# A Minibinder Against an HD Domain: Reading the Interface Residue by Residue

The target is an HD domain-containing protein from *Tissierella pigra*. HD domains are named for conserved histidine and aspartate residues that commonly bind metal.

Target: MEKINSILSDEEYISYLEKNKNNEECRIFCHHDITHFLDVSRIAWILNLEENLNLDKEVVYAASLLHDIGRWQEYEMNINHEIASADLAENILNKYEFTEKQKHMILTAIRNHRSKENTDNISRIIYTADKLSRPCFNCAAIDKCKRFKDGEKPKLLY

The binder is a 76-residue helical minibinder.

Starting design: QIRERIANTLQGDDDSLLDNDPSPLGRRARESKRQLYASMRALKAQGVAVAEAQEILLALRDRMKADLEAVAEAQQ

Co-folded model of the target and the binder:
Amino acid sequence: MEKINSILSDEEYISYLEKNKNNEECRIFCHHDITHFLDVSRIAWILNLEENLNLDKEVVYAASLLHDIGRWQEYEMNINHEIASADLAENILNKYEFTEKQKHMILTAIRNHRSKENTDNISRIIYTADKLSRPCFNCAAIDKCKRFKDGEKPKLLY
Amino acid sequence: QIRERIANTLQGDDDSLLDNDPSPLGRRARESKRQLYASMRALKAQGVAVAEAQEILLALRDRMKADLEAVAEAQQ
């Protein structure tokens, strides 16, 4: 997990977390913060193990921790956040010893994390883990949230 | 279905396909989203209290939802 700890202490990564936080101050729906990214990481790792996908742990964690770091660019610059996040993530990944294949897998998963039509394993589990990570129990916005019809209750699956 | 896609876009949900939709509805949805984000930035810059800003943004979102639903009906 050496590369993952390097990303978590990276000054650019930390600045992107801060920019997301600042731009989401008035957001009533789910926030895109480090707690969310870590939840996605752990759920994606569990899915990898349960499905016997044999994905590299640092690849799964890097894709998860980086997948929404560009949310602030959507708020500030109107760039779709999966594109912004992939561009920012490439710059971070280039600082550390990921192989070109690993970087391609991570960036593909980030670019595709808004689509349920993925066929590659890393993109599929990141999409699924992102959906499963939402902390809907005790959510103050649940009555306004599009995810729930009237009377529908959240279900804990991971 | 179309009302769900409108709601997804205005909530900022990852499943919103209107972000890439070239139709008049898609264009209006993206413009509404830009205006919503610009309003968020303006309220923060003015120092509006978070609870008041949230109330203003929810009201704006509801008006945008009605506008987008009308655009969607006109496309049918």
């Amino acid at each position: 997990m050496e590369k993952i700890n390097s990303i978590l202490s990276d000054e650019e990564y930390i600045s992107y977390l801060e920019k997301n936080k600042n731009n989401e101050e008035c957001r009533i729906f789910c926030h895109h913060d480090i707690t969310h990214f870590l939840d996605v990481s752990r759920i994606a790792w569990i899915l990898n193990l349960e499905e016997n996908l044999n994905l590299d742990k640092e690849v799964v964690y890097a894709a998860s921790l980086l997948h929404d770091i560009g949310r602030w660019q959507e708020y500030e610059m109107n760039i779709n956040h999966e594109i912004a996040s992939a561009d920012l993530a490439e710059n971070i990944l280039n600082k550390y010893e990921f192989t070109e294949k690993q970087k391609h897998m991570i960036l593909t998963a980030i670019r595709n994390h808004r689509s349920k039509e993925n066929t590659d394993n890393i993109s599929r589990i990141i999409y699924t883990a992102d959906k499963l990570s939402r902390p809907c129990f005790n959510c103050a916005a649940i009555d306004k949230c599009k995810r729930f019809k009237d009377g529908e209750k959240p279900k804990l699956l991971y | 279905q179309i009302r769900e896609r409108i709601a997804n876009t205005l909530q900022g949900d990852d499943d919103s396909l209107l972000d890439n939709d070239p139709s008049p509805l898609g264009r209006r949805a993206r413009e509404s989203k830009r205006q919503l984000y610009a309003s968020m930035r303006a309220l923060k810059a003015q120092g509006v209290a978070v609870a008041e800003a949230q109330e203003i943004l929810l009201a704006l979102r509801d008006r945008m939802k009605a506008d987008l639903e009308a655009v969607a009906e006109a496309q049918q």

All structures and outcomes below were computed: the effect of each mutation was inferred from how a structure prediction model judged the interface, and nothing was measured.

## The site

The target offers a highly charged surface. Lys131, Lys144, Lys146, Arg114, Arg134 and Arg147 make much of it positive, while Glu74, Glu76 and Glu25 form a more acidic edge. Between them lie a few less polar places: Phe29, Ile28, Cys26 and Tyr75.

In the starting model, the binder's first helix reached Lys146 and Phe29 through Asn8 and Gln11. A loop of three aspartates, Asp13 to Asp15, faced the target's basic residues. The third helix placed Tyr37, Lys33, Arg41 and Lys44 along the acidic edge, and the fourth laid Ala53, Gln54, Leu58 and Arg61 over Cys26, Ile28 and Phe29.

## The aspartate loop and the third helix

The first step made two mutations together: threonine in place of Asp13, in the loop, and phenylalanine in place of Arg41, in the third helix. Predicted affinity fell sharply, and the starting design was kept. Asp13 had formed salt bridges with the target's Lys131, Arg134 and Lys146; Thr13 only grazed Arg114 and Arg147. Arg41 had hydrogen-bonded through its side chain to the backbone of Tyr75, whereas Phe41 packed against Asn23 and Tyr75. Both changes removed a charge, but the step cannot say which one mattered more.

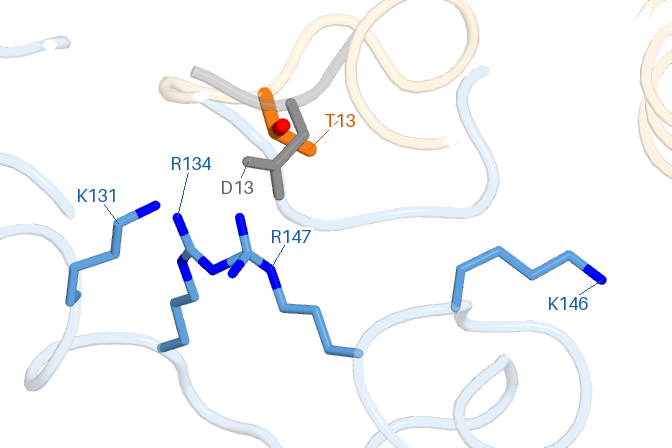
Threonine in place of Asp13, near the target's Lys131, Arg134, Lys146 and Arg147; the old side chain is gray, the new one orange and the target's residues blue. Throughout, dashed lines are the polar contacts of just the one model drawn; the discussion ignores those that don't recur across predictions.

The next step put arginine in place of Met40, in the third helix. The modelled interface deteriorated, so the mutation was dropped. Met40 had made only slight contact with the target's Asn23, while Arg40 packed against that residue and hydrogen-bonded to it. The local contacts grew, so they do not explain the loss.

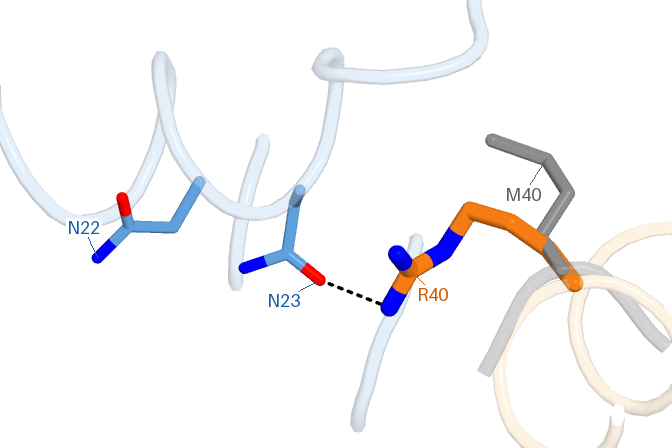
Arginine in place of Met40, beside the target's Asn22 and Asn23.

## The fourth helix and Tyr37

Threonine then replaced Leu58, in the fourth helix. Predicted binding was greatly reduced, and Leu58 stayed. The leucine had packed against the target's Ile28 and Lys144; with threonine, the model no longer placed this part of the binder dependably. Threonine is smaller and more polar, so it probably offered Ile28 too little nonpolar surface.

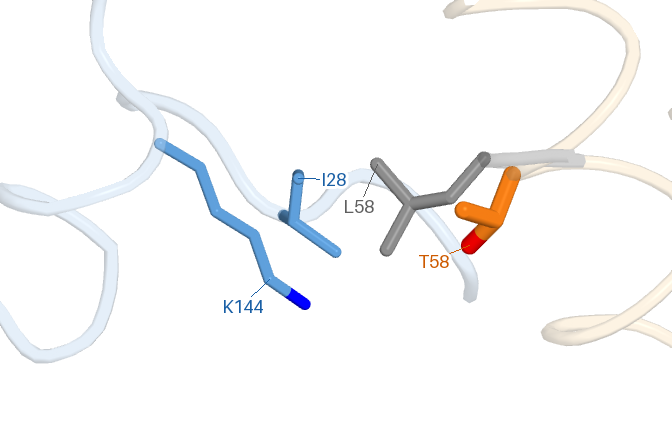
Threonine in place of Leu58, facing the target's Ile28 and Lys144.

Lysine in place of Tyr37, in the third helix, came next. The variant was predicted to bind much more weakly and was not carried forward. Tyr37 had hydrogen-bonded to the target's Glu74 and packed against Glu74 and Tyr75; Lys37 had no reliable position. Its positive charge might have been expected to suit Glu74, so the loss of the aromatic ring beside Tyr75 is the likelier cause.

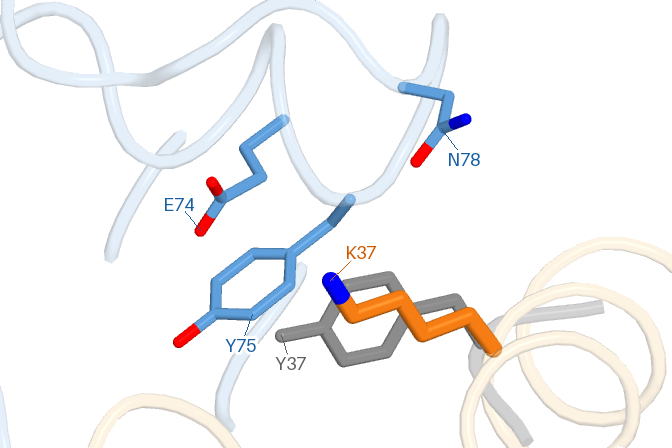
Lysine in place of Tyr37, near the target's Glu74, Tyr75 and Asn78.

A double mutation followed: glutamate in place of Tyr37 and valine in place of Leu58. Predicted affinity again dropped steeply, leaving the working design as it was. Neither new side chain was placed with confidence. Glu37 would have lacked the ring and set a negative charge near the target's Glu74, while Val58 was a slightly shorter nonpolar side chain. The step does not divide the loss between them.

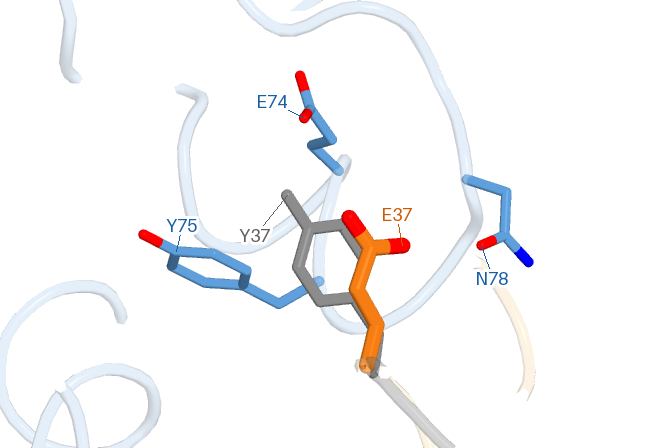
Glutamate in place of Tyr37, laid onto the earlier design's pose near the target's Glu74, Tyr75 and Asn78.

## The first helix and the lysine 146 patch

Proline in place of Ala7, in the first helix, was tried next. The modelled interface deteriorated, and Ala7 was retained. Residue 7 itself touched the target's Lys146 only slightly, before and after. The differences lay further along: Gln11 lost its side-chain hydrogen bond to the backbone of Lys146, and Asp14 lost its hydrogen bond to His81 and its packing on Arg114. Arg61 gained a hydrogen bond to the backbone of Lys144. Proline fits poorly within a helix, which may have disturbed these neighbors.

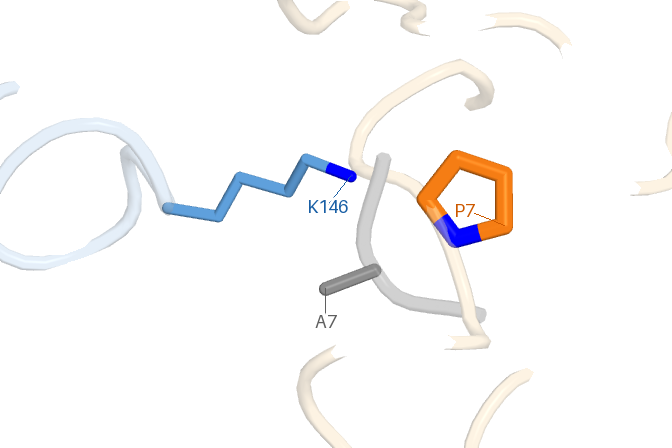
Proline in place of Ala7, beside the target's Lys146.

Two mutations in the fourth helix were then combined: histidine in place of Arg61 and phenylalanine in place of Lys65. The modelled interface improved, and the pair entered the working design. Arg61 had packed against the target's Phe29; His61 packed against both Phe29 and Lys146. Lys65 had made no steady contact, whereas Phe65 packed against Lys146. Nearby, Arg3 gained a side-chain hydrogen bond to the backbone of Lys146, and Asp62 a salt bridge with Lys146. Elsewhere Asp15 lost its salt bridge with Lys131 and Asn20 its hydrogen bond to Asn80. Less positive charge beside Lys146 may have helped, though the two contributions were not separated here.

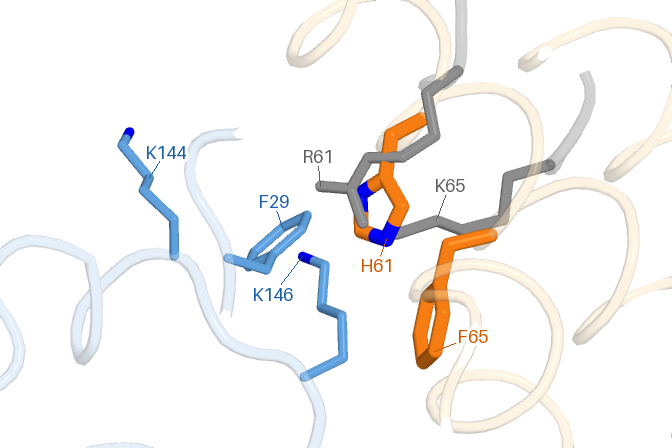
Histidine in place of Arg61 and phenylalanine in place of Lys65, around the target's Phe29, Lys144 and Lys146.

From this new working design, alanine replaced Leu17, in the second helix, and tyrosine replaced Phe65. Predicted binding was essentially unchanged, and neither mutation was kept. Tyr65 packed against the target's Lys146 just as Phe65 had, which suggests that either aromatic ring can serve there. Leu17 had only a slight contact with Lys116 to lose. Asp13 gained a backbone hydrogen bond to Arg114. Because the mutations came together, small opposing effects could be hidden.

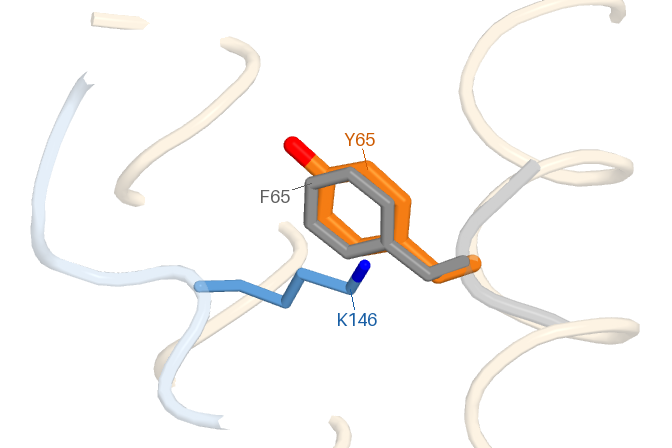
Tyrosine in place of Phe65, against the target's Lys146.

The following step joined phenylalanine in place of Arg3, in the first helix, with methionine in place of Gln54, in the fourth. Predicted affinity fell heavily, and both original residues remained. Arg3 had hydrogen-bonded to the backbone of the target's Lys146, and Gln54 had packed against Cys26 and Ile28; neither replacement had a trustworthy position. Phenylalanine cannot make the side-chain hydrogen bond that Arg3 made, but the share of each mutation is unknown.

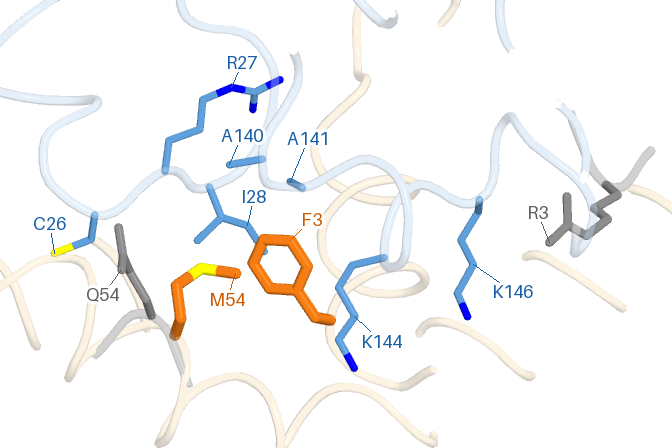
Phenylalanine in place of Arg3 and methionine in place of Gln54, laid onto the earlier design's pose near the target's Cys26, Arg27, Ile28, Ala140, Ala141, Lys144 and Lys146.

## Away from the contacts, and back to the loop

Threonine in place of Ser39 altered a third-helix residue. Predicted affinity held level, so the working design did not change. Neither side chain steadily touched the target. Asp14 gained a backbone hydrogen bond to Arg114, with no visible benefit overall. The two side chains are alike in polarity and close in size, which fits the flat result.

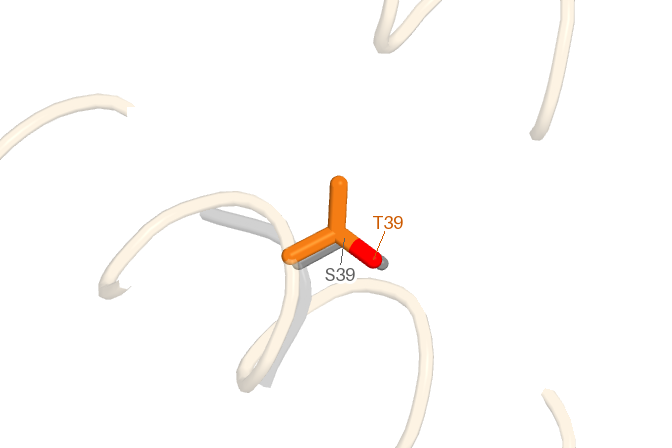
Threonine in place of Ser39, with no target residue close enough to be drawn.

Serine in place of Asp13 returned to the loop. The modelled interface stayed about as good as before, and Asp13 was kept. The aspartate's salt bridges with the target's Arg134 and Arg147 disappeared, leaving Ser13 in slight contact with Arg71, Arg114, Arg134 and Arg147. Meanwhile Asp14 gained a backbone hydrogen bond to Arg114, and Asp15 a salt bridge with Lys131. These neighboring contacts may have made up for the lost charge.

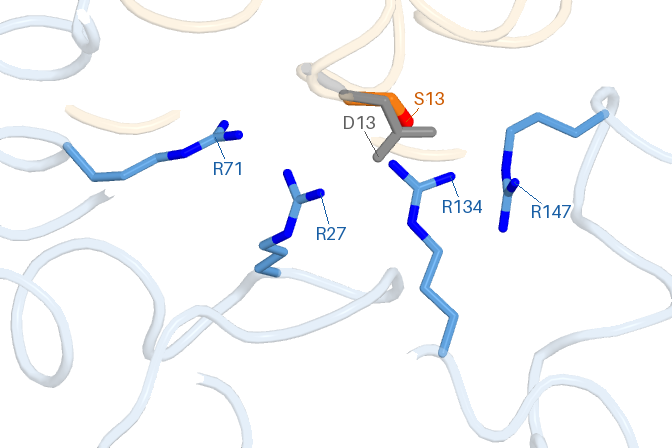
Serine in place of Asp13, near the target's Arg27, Arg71, Arg134 and Arg147.

Next, tyrosine in place of Arg3 was paired with glutamate in place of Lys44, in the third helix. The variant was predicted to bind far more weakly, and it was set aside. The side chains of Arg3 and Lys44 had hydrogen-bonded to the backbones of the target's Lys146 and Asn22, respectively; neither replacement was placed reliably. Glu44 also reversed the charge near the target's Glu25, a plausible source of repulsion, but the joint loss cannot be assigned.

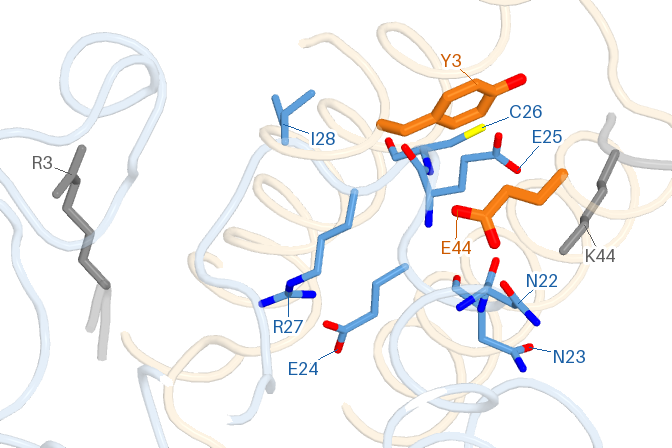
Tyrosine in place of Arg3 and glutamate in place of Lys44, laid onto the earlier design's pose near the target's Asn22, Asn23, Glu24, Glu25, Cys26, Arg27 and Ile28.

Two loop mutations came together after that: tryptophan in place of Gly12 and isoleucine in place of Asp14. Predicted binding was unchanged, and the loop was left as it stood. Gly12 lost its backbone hydrogen bond to the target's Arg71, and Trp12 only skimmed Arg27, His32 and Arg71. Asp14 gave up a salt bridge with Arg71 and hydrogen bonds to His81 and His113, while Ile14 packed against Lys131. Yet Asp14 had also sat close to the target's Asp68 and Asp130, so removing its charge may have relieved repulsion as well as costing attraction. Glu4 gained a salt bridge with Lys131.

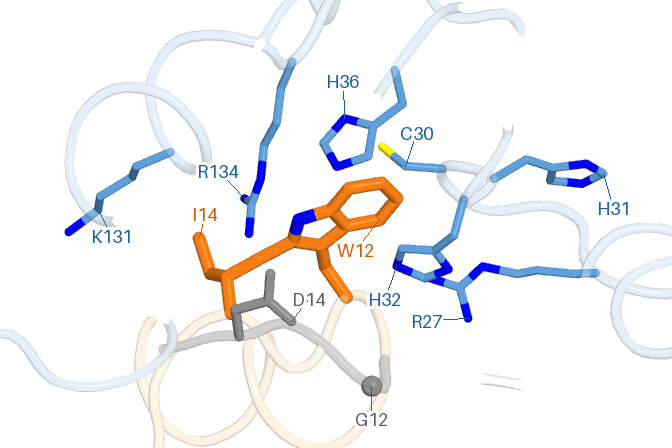
Tryptophan in place of Gly12 and isoleucine in place of Asp14, near the target's Arg27, Cys30, His31, His32, His36, Lys131 and Arg134.

## The outer faces of the first and fourth helices

Tyrosine in place of Thr9, in the first helix, was the next mutation. Predicted affinity rose, and Tyr9 joined His61 and Phe65 in the working design. Thr9 had made no steady contact; Tyr9 lightly touched the target's Arg114. Arg41 also came to pack against Glu76. The larger aromatic side chain may simply have reached further, but such slight contact does not fully account for the gain.

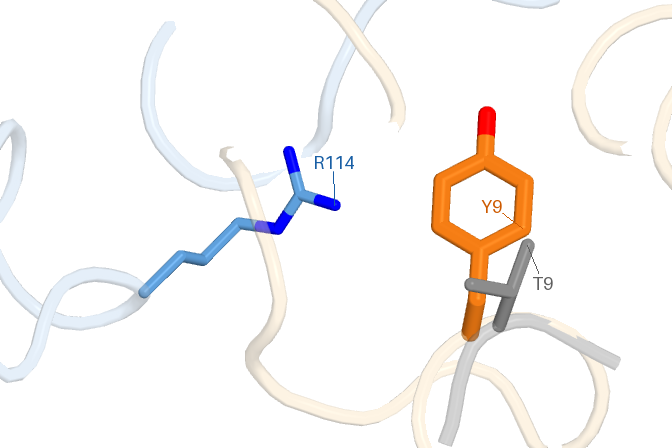
Tyrosine in place of Thr9, near the target's Arg114.

Lysine was then placed in the fourth helix in place of Leu57. The modelled interface deteriorated, and the leucine stayed. Leu57 had lightly touched the target's Cys26; Lys57 lightly touched Cys26, Arg27 and Ile28. His61 lost its packing on Lys146. A positive charge close to Arg27 is a likely disadvantage.

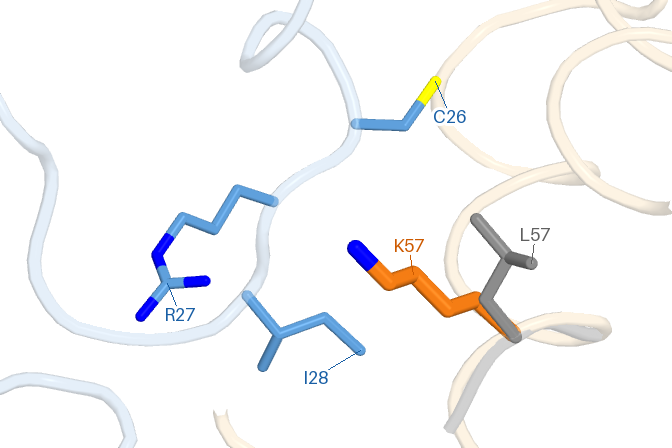
Lysine in place of Leu57, near the target's Cys26, Arg27 and Ile28.

Glutamate in place of Ala59, also in the fourth helix, made no real difference to predicted affinity and was not adopted. Neither residue steadily touched the target. Asp13 exchanged its salt bridge with Arg134 for a hydrogen bond to His32, and Asp14 lost its packing on Arg114. The mutated position's lack of contact fits the neutral result.

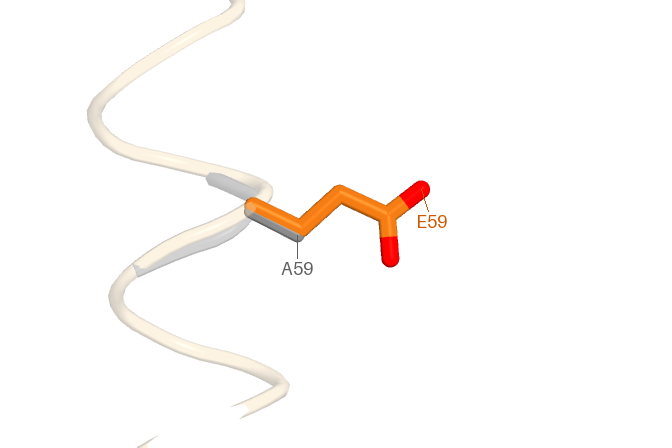
Glutamate in place of Ala59, with no target residue close enough to be drawn.

Arginine in place of His61 restored the original residue while keeping Phe65 and Tyr9. The variant was predicted to bind more weakly, so His61 remained. Arg61 still packed against the target's Phe29 and gained a side-chain hydrogen bond to the backbone of Lys144, but the packing on Lys146 was gone. Arginine's positive charge near two lysines may outweigh that hydrogen bond. This step isolates a benefit of His61 in the presence of Phe65 and Tyr9.

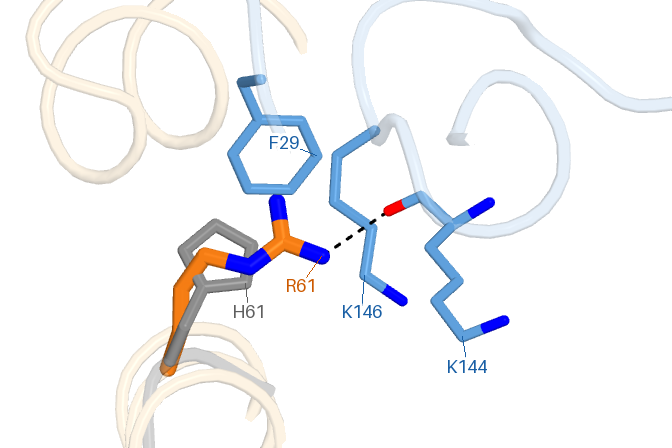
Arginine in place of His61, near the target's Phe29, Lys144 and Lys146.

Threonine in place of Ser39 was tried again, now with Tyr9 present. Predicted binding once more stayed the same, and Ser39 was kept. Neither side chain had a steady contact with the target, in keeping with the earlier result.

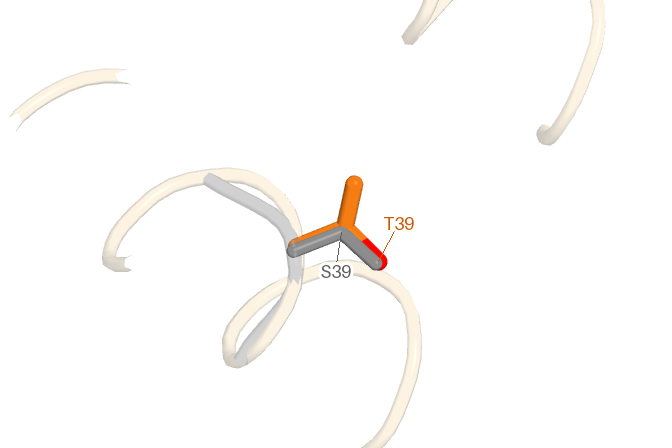
Threonine in place of Ser39, with no target residue close enough to be drawn.

## The resulting design

The best design carried three mutations: tyrosine in place of Thr9, histidine in place of Arg61 and phenylalanine in place of Lys65. Its modelled interface was plainly better than the starting one, and its pose was predicted with confidence. Whether it binds in reality is unknown.

Final design: QIRERIANYLQGDDDSLLDNDPSPLGRRARESKRQLYASMRALKAQGVAVAEAQEILLALHDRMFADLEAVAEAQQ

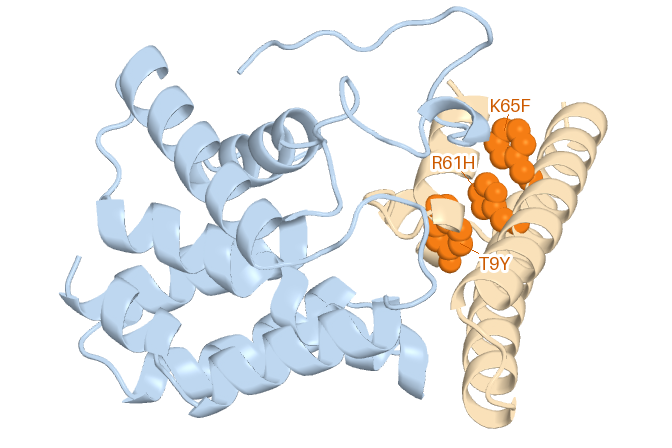
The whole final complex, with the target pale blue, the binder pale orange and the side chains that differ from the start shown as orange spheres.

## What this target wants from a binder

The predictions favor a nonpolar fourth helix over Cys26, Ile28 and Phe29. Leucine is the best-supported choice at position 58, where threonine alone was very costly, and position 57 favors leucine over lysine. Beside Lys146, they favor histidine at 61 over arginine and an aromatic residue at 65, where phenylalanine and tyrosine looked similar. The separate value of residue 65 was never isolated.

On the third helix, Tyr37 appears to need its aromatic ring against Tyr75 as well as its hydrogen bond to Glu74. Keeping the positive charges of Arg41 and Lys44 along the acidic edge is prudent, though each was changed only alongside another residue. The same caution applies to Arg3 and Gln54. Arginine at position 40 is best avoided, even though it made new contacts.

The first helix favors tyrosine at 9 and disfavors proline at 7. The aspartate loop suits its basic surroundings but seems tolerant: serine at 13 and the joint changes at 12 and 14 left the prediction level. Positions 39 and 59, which do not steadily touch the target, offered little to gain. The broader lesson is to match charge and shape to the immediate neighbors, and not to assume that an added contact means stronger predicted binding.